# Mutating a nanobody against erbin-like isoform X3

The target is erbin-like isoform X3 from Cylas formicarius, possibly a single domain of it.

Target sequence: MGWLSCCECKSKEEKITELDFSRCGISEVPNDVYTNSPTLEVLHLEGNKLKDLPPQLFQCIDLRYLNISDNEIRAIPPLISKLSNLQVLIFSKNVLDGVHPNLHKLNKLTMLDLTALPQ

Starting nanobody, numbered sequentially like the target: QVQLQESGGGLVQAGGSLRLSCAASGSILRFFNVGWYRQAPGKEREFVAGITTRGGTKYADSVKGRFTISRDNDTVYLQMNSLKPEDTAVYYCAAVSPGNRDPSPSDFYWGQGTQVTVSS

The two are predicted to dock like this:
């Protein structure tokens, strides 16, 4: 049962609204994200080795803040429109070569950062 | 686009007080660590005070005991008491992702600044 402080998401048993997996060297979105999808509002996944956004991530319909910067993700998929409460989306420093037009359906989105790394 | 807006600057006599405010469009500031920086003419921009998303605070030595940073969900405040002429500067609020623990100046989202002038 190994756990590290940077990969530890826990606070209370009542309701988990924030999870922070930043800079944990992960290559897959942790199952804790999915088990908390009904209540999750803030998700940090920056600085990892993620290559795609699995469909289950889009069950987190209450997300207001999503940071997946500094990963290896190639595309923002059509399912992005499911995150209709999203206010902040940070996707900088990925390898994006495709952004689905459904991104325009996020009418609460106030901050969008898609800045790529140089060549 | 995030746009940070500072307010509350102005002209004040030495020994006086001002309260600066910083807000972002869309009420998103609650998701960021926020700092106040200042820049006097001919000087480099310097850290003044910072507050984390969880309420932790840090102050530059030159302002400890005189300035207080605080926040609610929408706004970050800098209460500046016992102002000195040396505090005269443009004050900037700056936001950074809490996952960025050692940010460079380019990692911040900066406001446009508000002038504070302290006369003797």
């Amino acid at each position: 049962m190994g756990w590290l402080s940077c990969c530890e998401c826990k606070s209370k048993e009542e309701k988990i609204t924030e999870l922070d997996f930043s800079r944990c060297g992960i290559s897959e979105v942790p199952n804790d994200v999915y088990t908390n999808s009904p209540t999750l509002e803030v998700l940090h996944l920056e600085g990892n080795k993620l290559k795609d956004l699995p469909p289950q991530l889009f069950q987190c319909i209450d997300l207001r803040y999503l940071n997946i910067s500094d990963n290896e993700i190639r595309a923002i998929p059509p399912l992005i429109s499911k995150l209709s409460n999203l206010q902040v989306l940070i996707f900088s420093k990925n390898v994006l070569d495709g952004v689905h037009p459904n991104l325009h359906k996020l009418n609460k989105l106030t901050m969008l950062d898609l800045t790529a790394l140089p060549q | 686009q995030v746009q940070l807006q500072e307010s509350g600057g102005g002209l004040v006599q030495a020994g006086g007080s001002l309260r600066l405010s910083c807000a972002a469009s869309g009420s998103i500031l609650r998701f960021f660590n926020v700092g106040w920086y200042r820049q006097a003419p001919g000087k480099e921009r310097e850290f003044v005070a910072g507050i984390t998303t969880r309420g932790g605070t840090k102050y530059a030595d030159s302002v400890k005991g005189r300035f207080t940073i605080s926040r609610d969900n929408d706004t970050v405040y800098l209460q500046m008491n016992s102002l000195k002429p040396e505090d005269t500067a443009v004050y900037y609020c700056a936001a950074v992702s809490p996952g960025n623990r050692d940010p460079s100046p380019s990692d911040f989202y900066w406001g446009q600044g508000t002038q504070v002038t302290v006369s003797s």

All structures and changes in binding here come from computation, not measurement.

## Ile28Leu, Phe32Val and Ser97Gly

With Ile28Leu and Phe32Val in CDR1 and Ser97Gly in CDR3, the nanobody is predicted to bind worse, and the starting design remains the running best. The original Ile28 and Phe32 rest against target Val88 and Met111, while Ser97 hydrogen-bonds to target Tyr65 and Asn67. The mutant cannot be placed reliably, so lost hydrophobic bulk and the missing hydroxyl are only possible explanations.

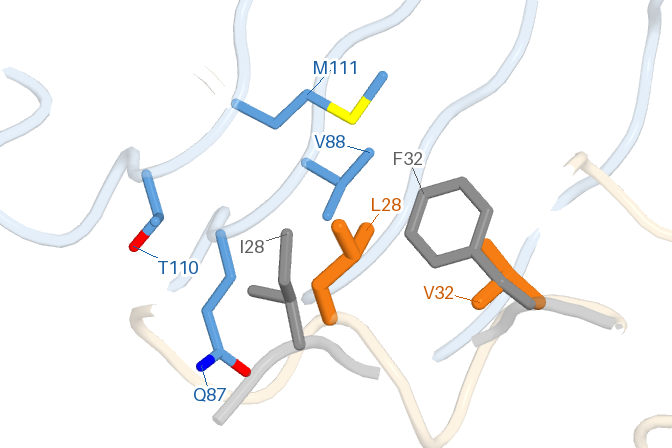
Ile28Leu and Phe32Val overlaid on the earlier pose near target Val88 and Met111, with old side chains gray, new ones orange and target residues blue. Throughout, dashed lines are the polar contacts of just the one model drawn; the text counts only contacts that most of the models share.

## Gly26Gln, Arg54Tyr and Gly99Glu

Combining Gly26Gln, Arg54Tyr and Gly99Glu makes binding less likely, by the model, and the mutant is dropped. Beforehand, the Gly26 backbone hydrogen-bonds to target Gln87, Arg54 in CDR2 grazes target Glu18, and Gly99 skims target Ser22, Arg23 and Glu46. A glutamate near Glu46 could be repelled, but no dependable structure emerges to check this.

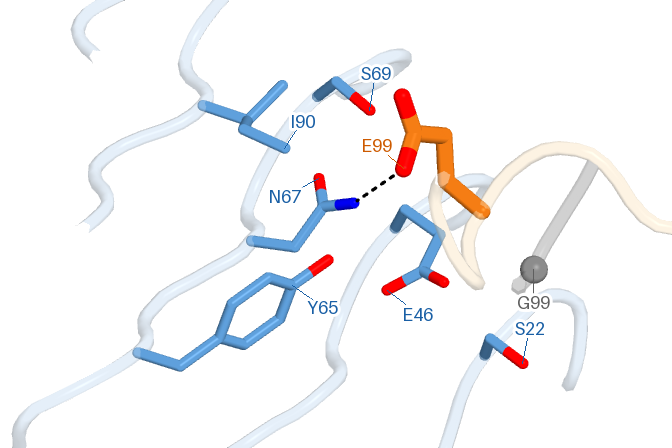
Gly99Glu with target Ser22, Glu46 and Tyr65.

## Phe108Tyr

Phe108Tyr leaves predicted binding essentially unchanged and is not kept. Neither ring at this CDR3 position stays in contact with the target. A backbone hydrogen bond appears between binder Gln1 and target Leu112, to no evident benefit.

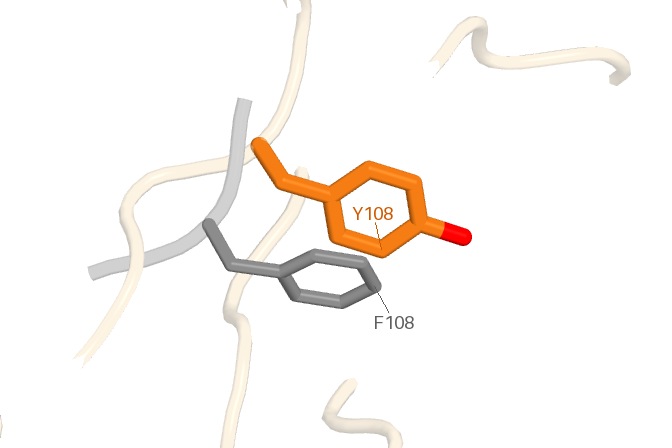
Phe108Tyr, with no target residue near enough to show.

## Gly35Trp, Thr53Arg and Pro98His

The mutant carrying Gly35Trp, Thr53Arg and Pro98His is predicted to bind better and becomes the running best. Arg53 forms a salt bridge with target Glu18, where threonine made no lasting contact. His98 only brushes target Asp20 and His44, whereas proline sat against His44, and position 35 stays off the interface. The charge pair looks favorable, but no single mutation can take the credit.

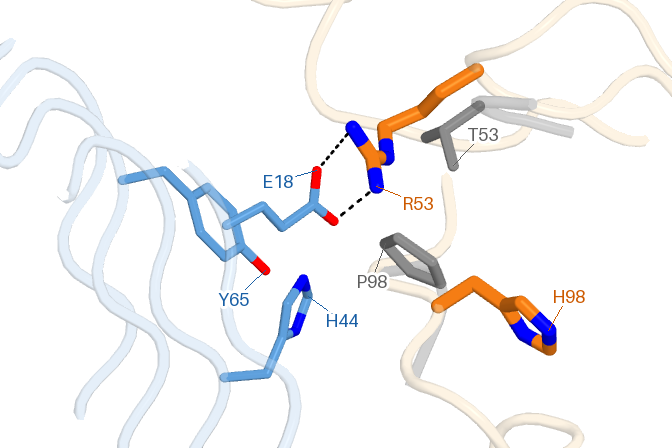
Pro98His and Thr53Arg with target Glu18, His44 and Tyr65.

## Arg53Asn

Arg53Asn makes no appreciable difference to predicted binding, so arginine stays. The salt bridge to target Glu18 fades to a glancing contact, while binder Ser97 gains a hydrogen bond to target Glu46. Either the bridge contributes little or the new bond compensates.

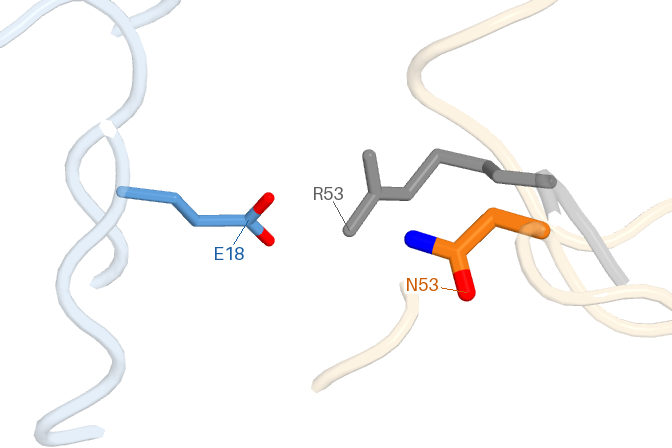
Arg53Asn beside target Glu18.

## Asn100Arg

By the model, Asn100Arg is about as likely to bind as the running best, and it is set aside. Asn100 in CDR3 lies against target Asp20 and hydrogen-bonds to it through the backbone. Arginine makes a salt bridge with Asp20, hydrogen-bonds to target Ser22 and reaches Leu4. The cost of ordering and desolvating a long, charged side chain may cancel these gains.

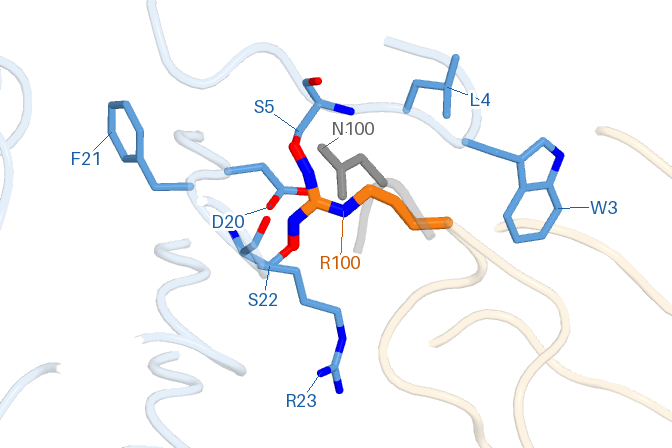
Asn100Arg near target Leu4, Asp20 and Ser22, with the old binder overlaid on the new pose.

## Gly99Arg

Predicted binding holds level with Gly99Arg, which is not carried forward. Glycine only skirts target Asp20, Ser22, His44 and Glu46, while arginine settles against Asp20 in a salt bridge. Again, pairing a charge with Asp20 brings no net gain.

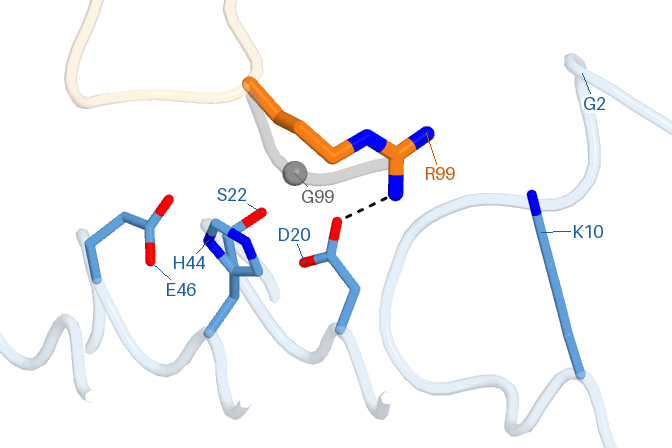
Gly99Arg among target Asp20, Ser22, His44 and Glu46.

## Phe31Leu and Tyr109Arg

Together, Phe31Leu and Tyr109Arg leave the nanobody far less likely to bind, by the model, and both are discarded. Phe31 in CDR1 nestles among target Arg64, Tyr65, Gln87 and Val88. Tyr109 in CDR3 leans on target Met111 and hydrogen-bonds to Asp113. The mutant's placement is uncertain, but losing both aromatic rings plausibly removes much of the packing.

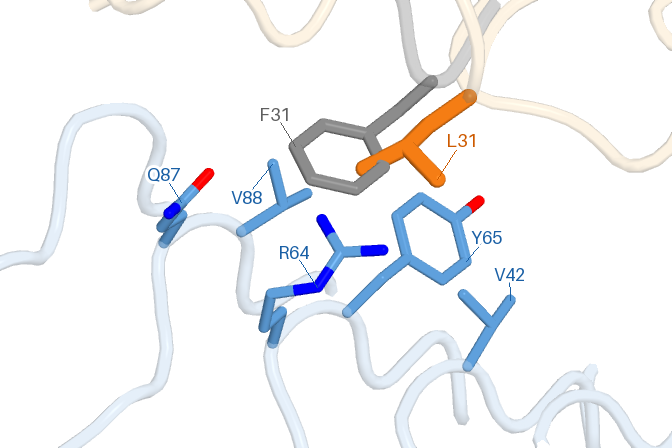
Phe31Leu near target Arg64, Tyr65, Gln87 and Val88.

## Ile28Trp

Ile28Trp improves predicted binding and joins the running best. Isoleucine contacts target Val88 and Met111, whereas tryptophan lies across Thr110 and Met111. Binder Phe32 also gains contact with target Tyr65, and Ser97 a hydrogen bond to Glu46. The broad indole probably covers this part of the target's strand more fully.

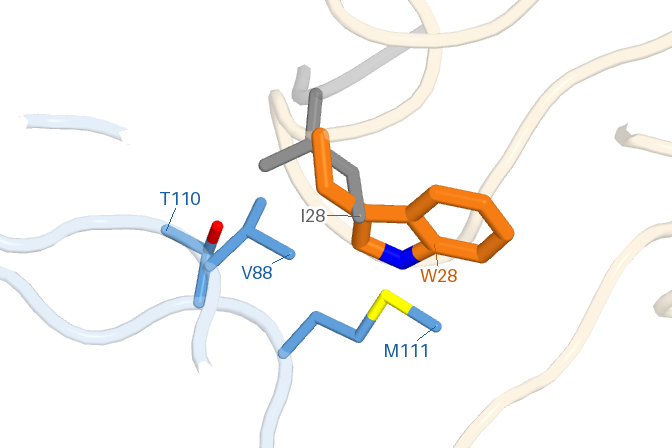
Ile28Trp with target Val88, Thr110 and Met111.

## Tyr109Phe

The nanobody is predicted to bind worse with Tyr109Phe, so tyrosine is retained. Phenylalanine still meets target Met111 and also touches Ile90 and Asp113, but it cannot hydrogen-bond to that aspartate. The drop comes even though binder Arg54 no longer sits near the like-charged target Lys10. Since only a hydroxyl is removed, its bond to Asp113 probably matters.

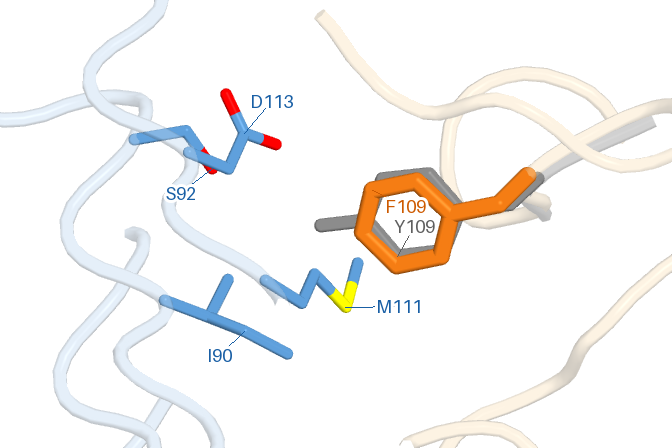
Tyr109Phe near target Ile90, Met111 and Asp113.

## Phe31Trp and Gly99Ala

Pairing Phe31Trp with Gly99Ala makes binding more likely, by the model, and both are carried forward. Trp31 keeps the phenylalanine's neighbors, extends to target Val42 and hydrogen-bonds to Gln87, while binder Arg30 loses its own bond to Gln87. Ala99 sits against target His44, where glycine made only faint contacts nearby. Binder His98, Asn100 and Arg101 gain contacts with target Tyr65, Asp20 and Arg23, respectively. A fuller fit at 31 and a steadier CDR3 could both contribute.

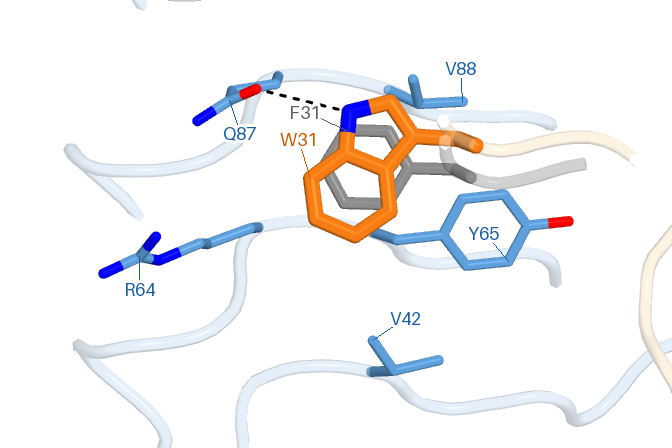
Phe31Trp among target Val42, Arg64, Tyr65, Gln87 and Val88.

## Phe108Tyr in a new background

Tried on the current running best, Phe108Tyr is predicted to bind better and is kept. Neither residue has a persistent contact with the target, so the contacts do not explain the gain. The same mutation was neutral earlier, suggesting that any benefit depends on the surrounding sequence.

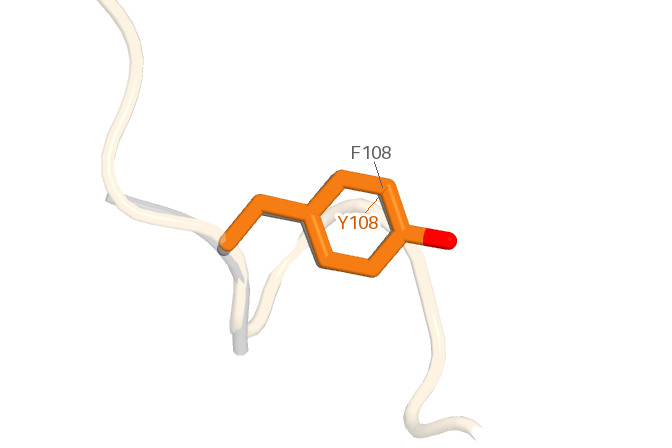
Phe108Tyr, with no target residue within drawing range.

## Trp31Leu and His98Thr

Predicted binding falls sharply with Trp31Leu and His98Thr, and the running best stands. Leu31 still touches target Gln87 and Val88 but loses Arg64, Tyr65 and the hydrogen bond to Gln87. His98 hydrogen-bonds to target His44 and lies against it and Tyr65, while threonine only grazes His44 and Glu46. The bonds from binder Ser97 to Glu46 and Asn100 to Asp20 also vanish. The smaller side chains seem to underfill both sites.

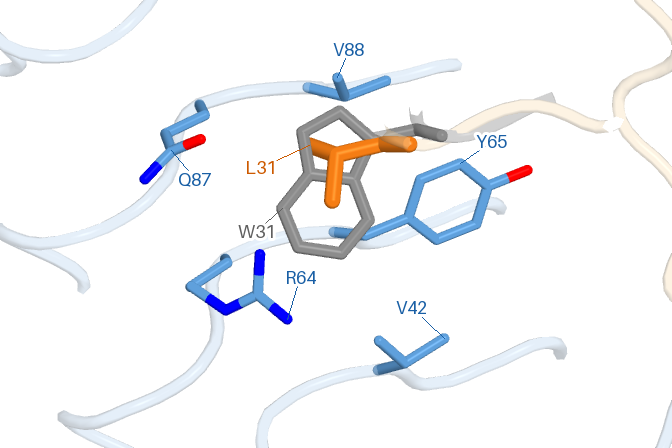
Trp31Leu near target Arg64, Tyr65, Gln87 and Val88.

## Trp31Tyr and Arg54Asn

The Trp31Tyr and Arg54Asn mutant is predicted to bind much worse and is rejected. Tyr31 preserves the tryptophan's contacts, including the hydrogen bond to target Gln87, but Asn54 gives up the salt bridge Arg54 now makes with target Glu18. The nanobody repositions, separating its His98 from target His44 and its Ser97 from Glu46. This points toward position 54, though the two mutations are not tested apart.

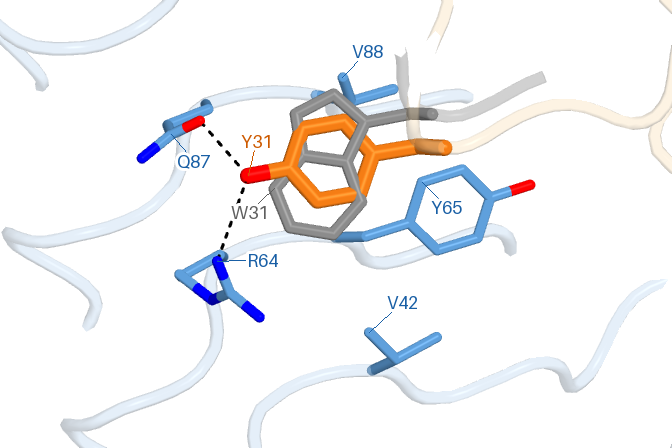
Trp31Tyr near target Arg64, Tyr65, Gln87 and Val88.

## Arg53Thr, Arg101Leu and Asp107Thr

With Arg53Thr, Arg101Leu and Asp107Thr, binding is far less likely, by the model, and none is adopted. Thr53 loses the salt bridge to target Glu18. Leu101 loses arginine's contact with target Arg23 and its hydrogen bond to the Ser22 backbone. Thr107 merely brushes target Ser69 and Ser92, whereas aspartate pairs with Arg23 and Lys93. The binder moves, and its His98 leaves target His44. Because Arg53Asn was tolerated earlier, the CDR3 mutations are the likelier cause.

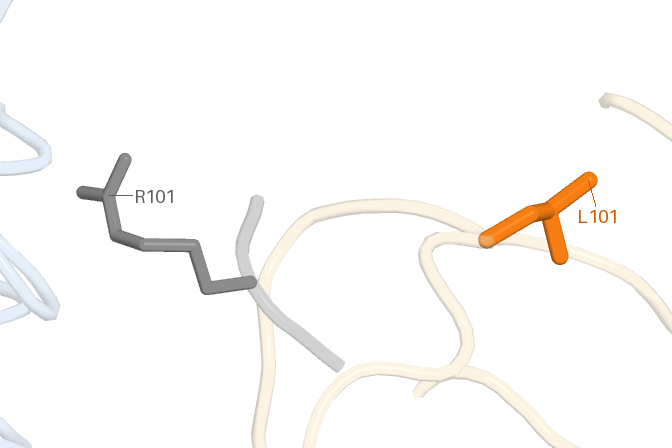
Arg101Leu, with the old binder overlaid on the new pose and no target residue close enough to show.

## Ser97Val and Ser106Thr

Ser97Val with Ser106Thr brings a large drop in predicted binding, and the pair is dropped. Val97 cannot make serine's side-chain hydrogen bond to target Glu46, bonding instead through its backbone to Asn67. Thr106 hydrogen-bonds to target Lys93, which serine only grazed. The binder settles differently, with its His98 trading target His44 and Tyr65 for Arg23 and Ser69. The new bonds apparently cannot make up for a displaced CDR3.

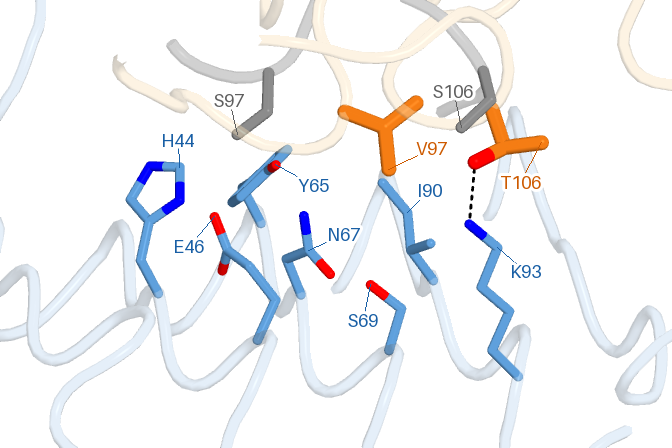
Ser97Val and Ser106Thr with target Glu46, Asn67 and Lys93.

## Phe32Leu and Ser97Asp

The model makes the Phe32Leu and Ser97Asp mutant much less likely to bind, so it goes no further. Phe32 covers the hydrophobic target residues Val88, Ile90 and Met111, and Ser97 bonds to Glu46. Leucine may cover less, and aspartate may repel Glu46, but there is no trustworthy structure to confirm either idea.

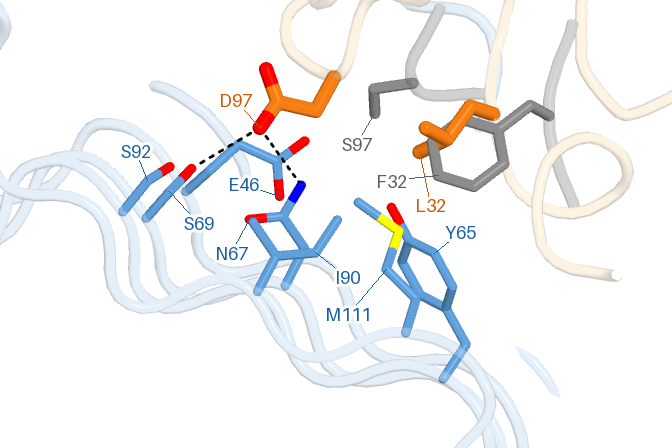
Ser97Asp and Phe32Leu with target Glu46, Ile90 and Met111.

## Arg53Gly, Ser97Glu and Asp107Gln

Arg53Gly, Ser97Glu and Asp107Gln together are predicted to bind far worse and are not retained. They remove the charges that pair with target Glu18, Arg23 and Lys93, and put an acid in place of the serine that bonds to Glu46. Poorer charge complementarity is a reasonable guess, as the complex cannot be modelled with confidence.

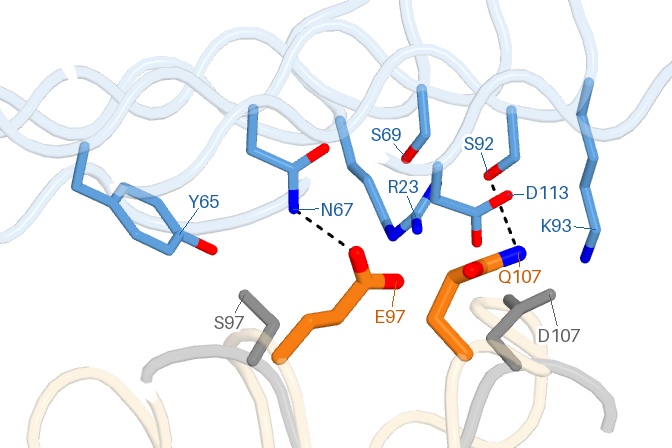
Ser97Glu and Asp107Gln with target Arg23, Asn67 and Lys93.

## Arg54Pro, Pro103Thr and Tyr109Met

Introducing Arg54Pro, Pro103Thr and Tyr109Met greatly worsens predicted binding, leaving the running best unchanged. Proline cannot replace the salt bridge from Arg54 to target Glu18, and methionine lacks the ring and hydroxyl that Tyr109 presents to target Met111 and Asp113. Pro103 only skims target Arg23 but may stiffen CDR3. No reliable pose is found, and the effects cannot be separated.

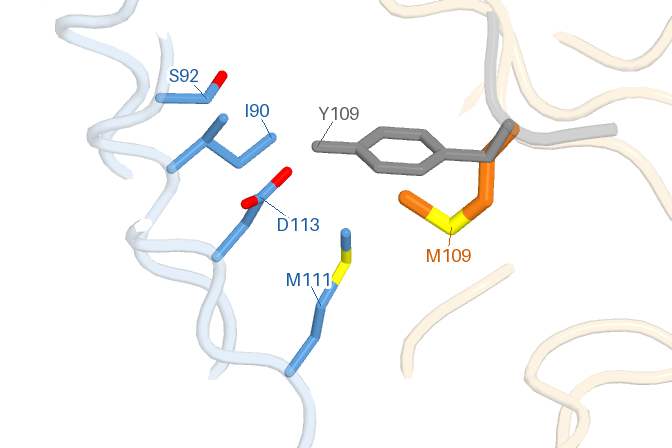
Tyr109Met near target Ile90, Met111 and Asp113.

## What this target wants from a binder

The overall best design carries Ile28Trp, Phe31Trp, Gly35Trp, Thr53Arg, Pro98His, Gly99Ala and Phe108Tyr. It has a confidently modelled interface and is predicted to bind far better than the start.

Final sequence: QVQLQESGGGLVQAGGSLRLSCAASGSWLRWFNVWWYRQAPGKEREFVAGITRRGGTKYADSVKGRFTISRDNDTVYLQMNSLKPEDTAVYYCAAVSHANRDPSPSDYYWGQGTQVTVSS

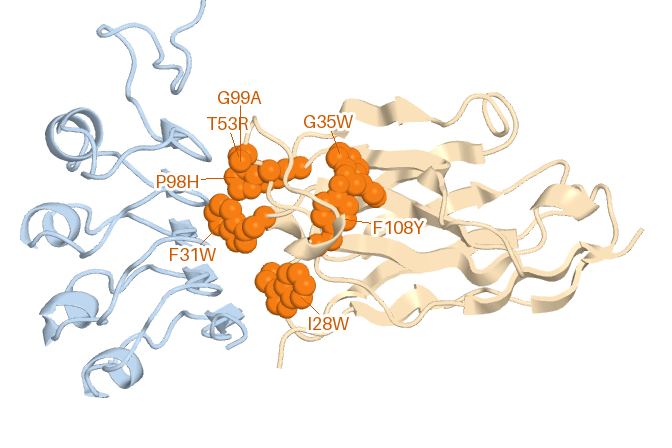
The final complex, with the target pale blue, the binder pale orange and side chains that differ from the start as orange spheres.

The predictions favor large aromatics in CDR1: Trp28 over target Thr110 and Met111, Trp31 among Arg64, Tyr65, Gln87 and Val88, and Phe32 over Val88, Ile90 and Met111. Binder Tyr109 completes this patch, with a hydroxyl for target Asp113. The evidence is cleanest for positions 28 and 109, each tested alone.

Around the polar surface, the predictions favor a small, neutral hydrogen-bonding residue at binder position 97 for target Glu46, with His98 and Ala99 against target His44. They also favor keeping binder Arg54 by target Glu18, Arg101 by Ser22 and Arg23, and Asp107 by Arg23 and Lys93, although support for all these comes from combined mutations. Binder position 53 tolerates asparagine, and arginine at 99 or 100 adds no predicted benefit.

The changes to avoid, by these predictions, are shrinking the CDR1 aromatics, removing the Tyr109 hydroxyl, placing acidic residues near target Glu46, and stripping several charge pairs at once.